User: The target is a ParE-like toxin domain-containing protein: MHPRLSVICSAPLSVCTRALAALKCFARGQRNFSRVKPHAYLVIRIGRRWRLLSKNGGQQWRLMTHETYNQEYRK
The starting binder is a nanobody: EVQLVESGGGLVQPGGSLRLSCAASGFTFSDSVMSWVRQAPGKGLEWVATILSDGIFTDYVDSVKGRFTISRDNAKKSLYLQMNSLRAEDTAVYYCAKRDLDGPGFSSRGQGTLVTVSS

A model of the two together, with the target as the first chain:
């Protein structure tokens, strides 16, 4: 099973709501993401402390803290 | 090369239904974000619906919610749009589109299929 948004990371409801809104914008063709080296993964910032990361071109997105993101984007 | 071939368009009366199909090749379909977009005569391109690779996340433009259903069959490399309760304002050329991350969001499109909703 490929969850589109992994909300089980205990994110606050307001963060999850903003993350879902950001994914809807992405789905509608908006360029609301950045690419991050070295792997050119897709990233959407949700405030200072949260990130949406996609390692597969926007097919699956994971919501995580910025601390977890700093470990994940290099892998 | 990416190839997308739409079919299923035609002339239909208001309130009628059509099912559009899109045959895909030249890329890994099961790994792709897919959309339907449309262009009414004399108008710009309008996003209609998107489905992610797992087939679970879908989203629609407000004007078609409850009437249109996007679906995909990854084994057949096919994308579908079931259109019910059609209205005259749904008249357009409908395009199957692969999400293009490095350019305009819907630049990878097929030739389109014409849907005309008219009495």
């Amino acid at each position: 099973m490929h969850p589109r948004l992994s909300v089980i990371c205990s994110a606050p409801l307001s963060v999850c709501t903003r993350a879902l809104a950001a994914l809807k914008c992405f789905a509608r063709g908006q360029r609301n993401f950045s690419r991050v080296k070295p792997h050119a993964y897709l990233v959407i910032r949700i405030g200072r402390r949260w990130r949406l990361l996609s390692k597969n071109g926007g097919q699956q997105w994971r919501l995580m803290t910025h601390e977890t993101y700093n470990q994940e984007y290099r892998k | 090369e990416v190839q997308l071939v739409e079919s299923g368009g035609g002339l239909v009366q208001p309130g009628g239904s059509l099912r559009l199909s899109c045959a895909a090749s030249g890329f890994t379909f099961s790994d792709s974000v897919m959309s339907w977009v449309r262009q009414a005569p004399g108008k710009g391109l309008e996003w209609v619906a998107t489905i992610l690779s797992d087939g679970i996340f879908t989203d629609y433009v407000d004007s078609v919610k409850g009437r249109f259903t996007i679906s995909r069959d990854n084994a057949k490399k096919s994308l579908y749009l079931q259109m019910n309760s059609l209205r005259a304002e749904d008249t357009a050329v409908y395009y199957c589109a692969k999400r293009d991350l490095d350019g305009p969001g819907f630049s990878s499109r097929g030739q389109g299929t014409l849907v005309t909703v008219s009495s």
Where do they meet?

Model: The site centers on the target's helical K24, F26, A27 and R28, the following loop, and another loop around Q59. The nanobody uses mainly CDR2 and CDR3, and its numbering here is sequential. Every structure and binding outcome here comes from computation, not experiment.

User: What does R99E do in the binder's CDR3?

Model: Predicted binding is weaker than for the parent, meaning the best design so far. R99 lies against target F26 and G29 and hydrogen bonds to the Q30 backbone, while the mutant has no reliable pose. Glutamate probably cannot replace that donor.

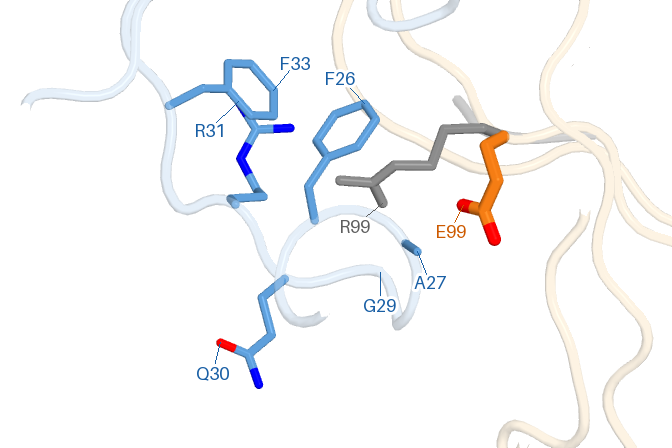
R99E overlaid on the parent's pose, with the old side chain gray, the new one orange, and target residues, including F26, G29 and Q30, blue. Throughout, dashed lines are the polar contacts of just the one model drawn; the discussion ignores those that don't recur across predictions.

User: And R99Y?

Model: Predicted affinity falls, and the binder's placement is uncertain. Both replacements suggest that arginine's reach and hydrogen bonding matter, so R99 stays.

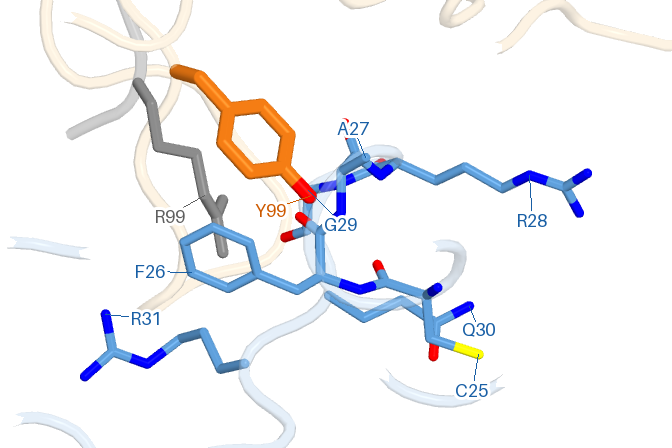
R99Y overlaid on the parent's pose near target F26, G29 and Q30.

User: What about F106L, also in CDR3?

Model: This mutation weakens predicted binding. F106 rests on target R28 and G29, whereas leucine yields no trustworthy pose. A flat ring may cover that surface better.

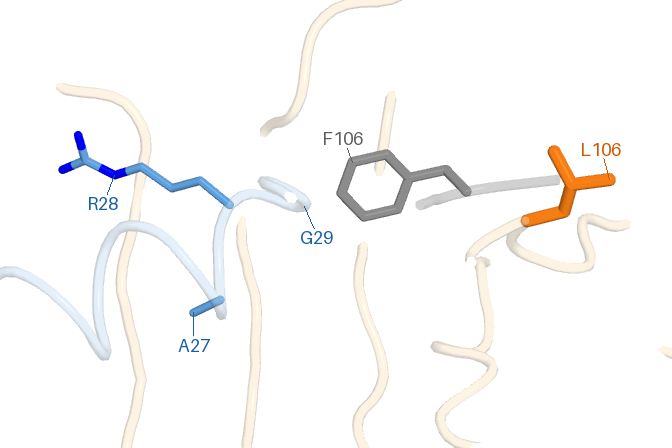
F106L overlaid on the parent's pose beside target A27, R28 and G29.

User: How does S53G in CDR2 fare?

Model: Predicted affinity rises, making this the parent. Serine's packing against target Q59 gives way to a backbone hydrogen bond, perhaps because glycine lets the loop settle differently. Binder V33 also gains contact with target F26, though binder G103 loses its backbone bond to R31.

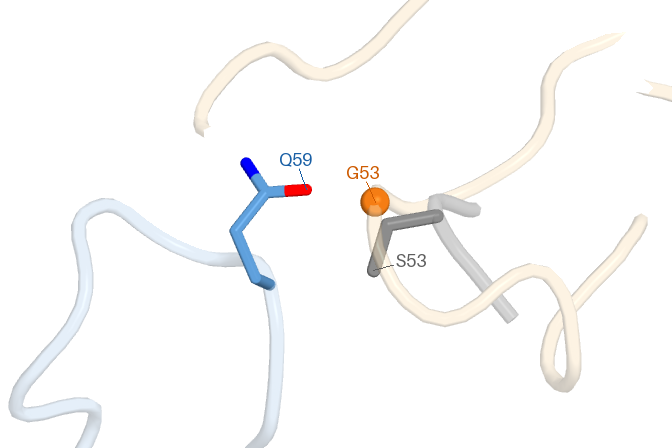
S53G beside target Q59.

User: What happens with F57S in CDR2?

Model: Binding is predicted to be much weaker. In the current parent, F57 lies against target H2, L23 and K24. The serine variant cannot be placed reliably, plausibly because a small polar group leaves that patch uncovered.

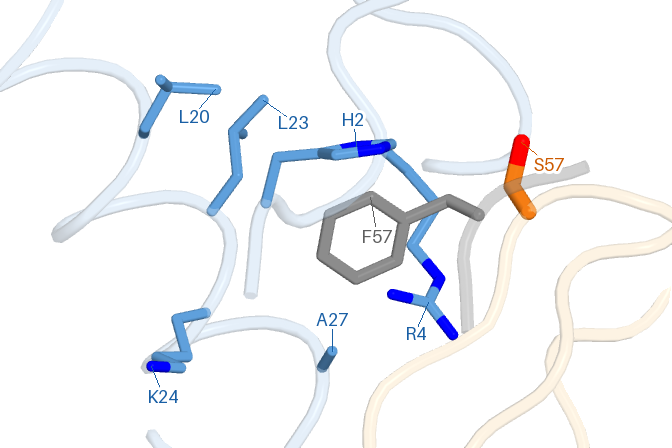
F57S with target H2, L23 and K24.

User: And V33L in CDR1?

Model: Predicted affinity is essentially unchanged. Leucine keeps valine's contact with target F26 and also reaches Q59, without evident benefit. The parent keeps V33.

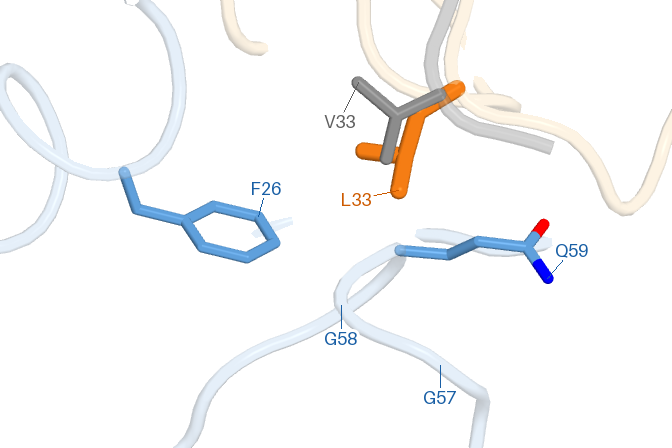
V33L near target F26 and Q59.

User: The next step is L52I in CDR2. What follows?

Model: Predicted binding is stronger, and I52 is carried forward. Leucine touches target Q59, while isoleucine touches F26 as well, so its earlier branching may fit better. In the binder's CDR1, S30 and S32 replace D31 in making backbone bonds to Q59, and V33 gains contact with target G58.

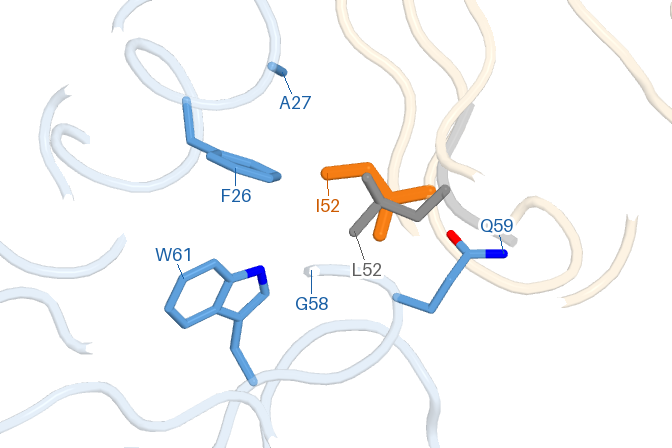
L52I with target F26, G58 and Q59.

User: What does T50I do in CDR2?

Model: Predicted affinity falls sharply. T50 sits against target A27 and hydrogen bonds to its backbone, while the mutant has no dependable pose. Isoleucine removes the hydroxyl and adds bulk, and either could be responsible.

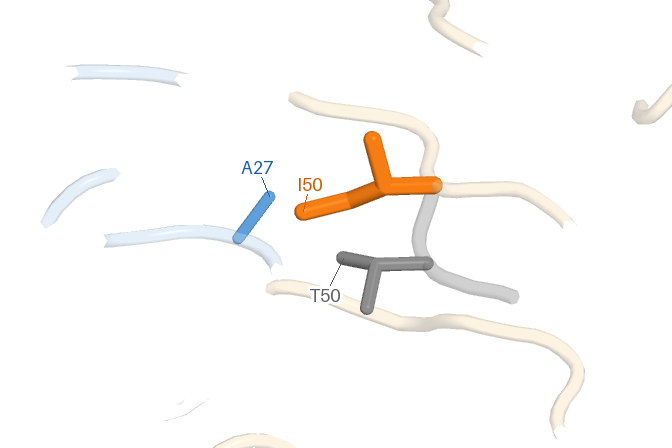
T50I beside target A27.

User: Back in CDR1, what about V33H?

Model: Modelled binding is far weaker. V33 now nestles against target F26, G58 and Q59, and histidine leaves the pose unresolved. Since leucine is tolerated in the earlier parent, polarity or ring shape seems a likelier problem than size alone.

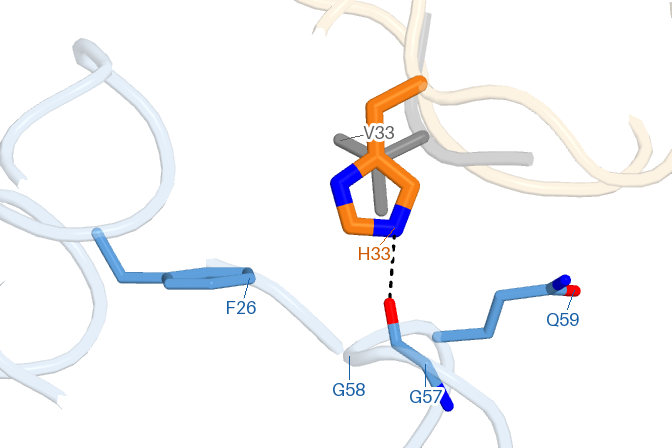
V33H with target F26, G58 and Q59.

User: And D59Q in the binder's CDR2?

Model: Expected affinity falls. Aspartate forms a salt bridge with target R28, whereas glutamine leans on K24 and A27. Neutral packing apparently does not make up for a negative charge beside this basic helix.

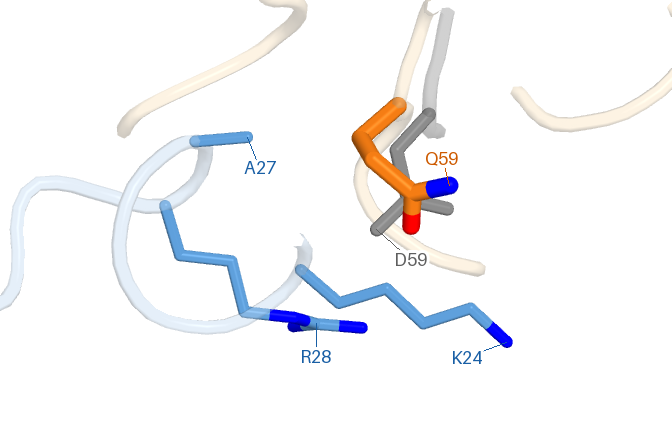
Binder D59Q near target K24, A27 and R28.

User: How does I52N compare with the parent?

Model: Its predicted binding is weaker. Asparagine still touches target Q59 and adds a hydrogen bond to its backbone, but binder positions 52 and 33 both lose target F26. CDR1's backbone bonding to Q59 also reverts from S30 and S32 to D31. Covering F26 with nonpolar side chains seems worth more than the new bond.

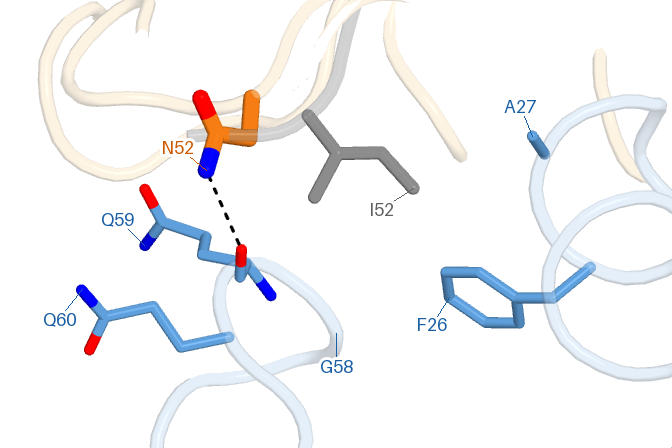
I52N beside target F26 and Q59.

User: What about L101F in CDR3?

Model: Computed affinity falls. Both side chains fit against target F26, F33, L42 and G57, and F101 also shows a backbone bond to R31. These contacts do not explain the loss.

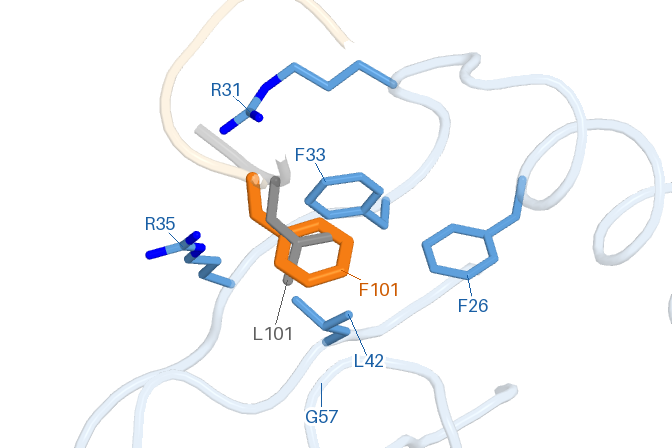
L101F among target F26, F33, L42 and G57.

User: What does I56W do in CDR2?

Model: Predicted binding is much stronger, and this becomes the parent. Isoleucine touches target H2, P3 and R4. Tryptophan contacts H2, R4 and W61, bonds through its backbone to H2, and hydrogen bonds to the Q59 backbone. Its large ring and NH donor probably help it bridge two stretches of the target. Binder D59 also gains a salt bridge with target K24.

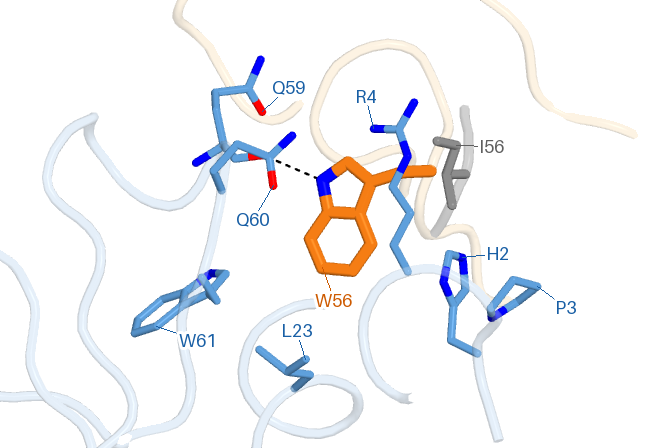
I56W with target H2, R4, Q59 and W61.

User: And W56D?

Model: Affinity is predicted to fall. Aspartate trades tryptophan's packing and hydrogen bonds for a salt bridge with target R4. Target K24 loses its bridge to binder D59, though it also escapes the nearby like charge of binder K65. The new charge pair seems a poor substitute for broad contact.

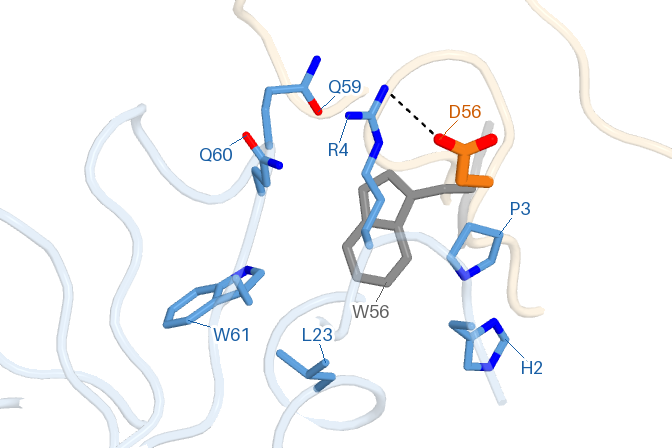
W56D with target H2, R4, Q59 and W61.

User: What happens with G105S in CDR3?

Model: Predicted affinity rises, so S105 joins the parent. Glycine only grazes target G29, while serine rests against it and hydrogen bonds to its backbone. Binder G103 regains its backbone bond to target R31, suggesting a better seated loop.

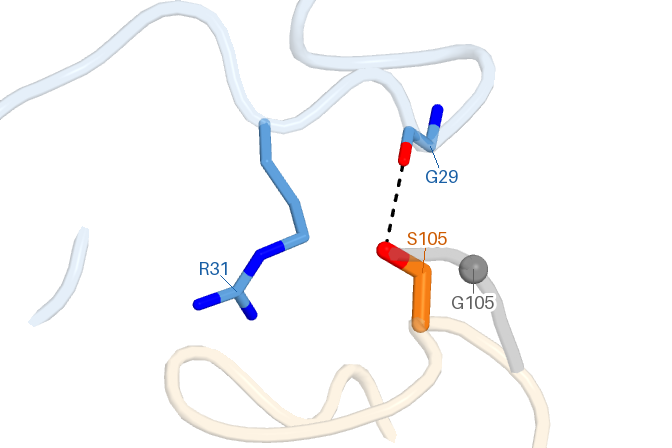
G105S beside target G29 and R31.

User: How about W56V?

Model: This step gives weaker predicted binding. In this parent, W56 contacts target R4, L23 and Q60, with hydrogen bonds to R4 and Q59. Valine holds no lasting contact, and binder D54 loses its salt bridge to R4. It is probably too short to span the gap.

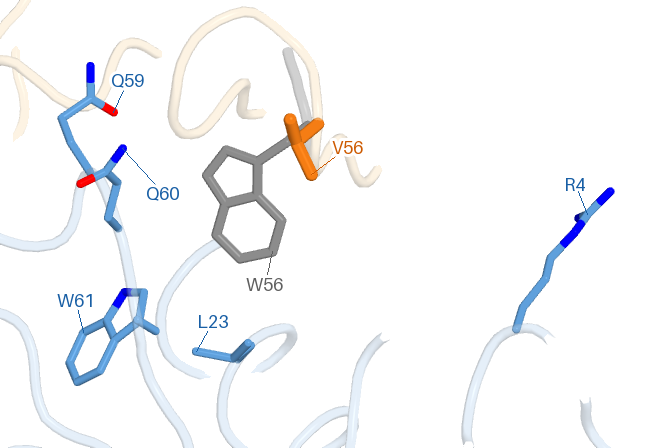
W56V near target R4, L23, Q59 and Q60.

User: And D100E in CDR3?

Model: Predicted binding stays about level. Aspartate merely brushes target R31 and glutamate makes no consistent contact, so little seems to be at stake. D100 stays.

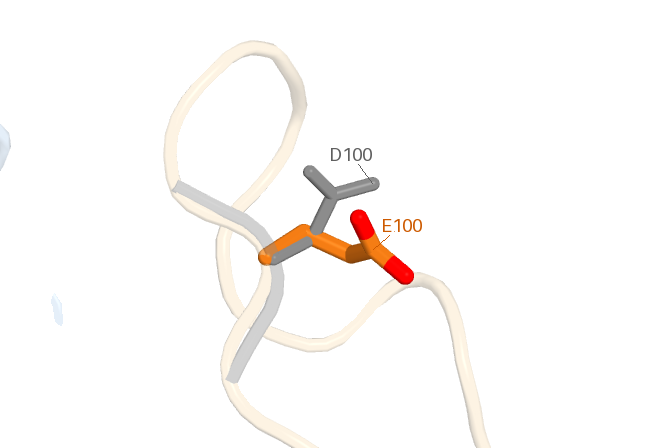
D100E, with no target residue close enough to draw.

User: Which design comes out best?

Model: The one carrying L52I/S53G/I56W/G105S, with a confidently modelled interface and much stronger predicted binding than the start: EVQLVESGGGLVQPGGSLRLSCAASGFTFSDSVMSWVRQAPGKGLEWVATIIGDGWFTDYVDSVKGRFTISRDNAKKSLYLQMNSLRAEDTAVYYCAKRDLDGPSFSSRGQGTLVTVSS

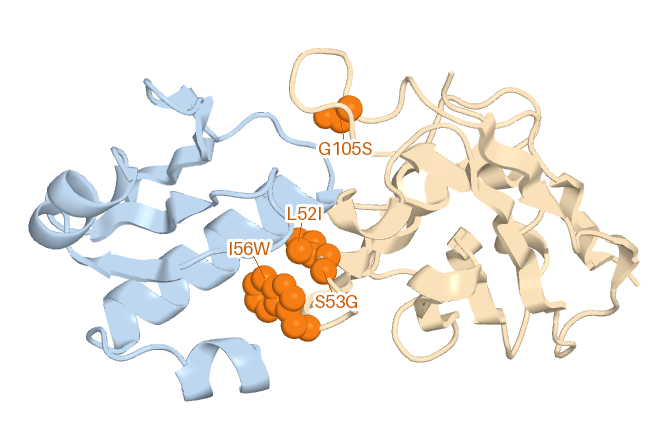
The final complex, with the target pale blue, the binder pale orange and the changed side chains as orange spheres.

User: What does this target want from a binder?

Model: The predictions favor nonpolar cover around target F26, from binder V33, I52 and L101, surrounded by hydrogen bonds to the target's backbone from T50, R99 and S105. In CDR2 they favor glycine at 53 beside target Q59, large aromatics at 56 and 57 over the target's N-terminal residues and L23, and an acid at 59 near target K24 and R28. In CDR3 they prefer phenylalanine at 106, over target R28 and G29.

They argue against shrinking those aromatics, replacing R99 with glutamate or tyrosine, swapping T50 for isoleucine, or neutralizing D59. Around target F26, they disfavor histidine at binder position 33, asparagine at 52 and phenylalanine at 101, which points to aliphatic side chains as the best fit there.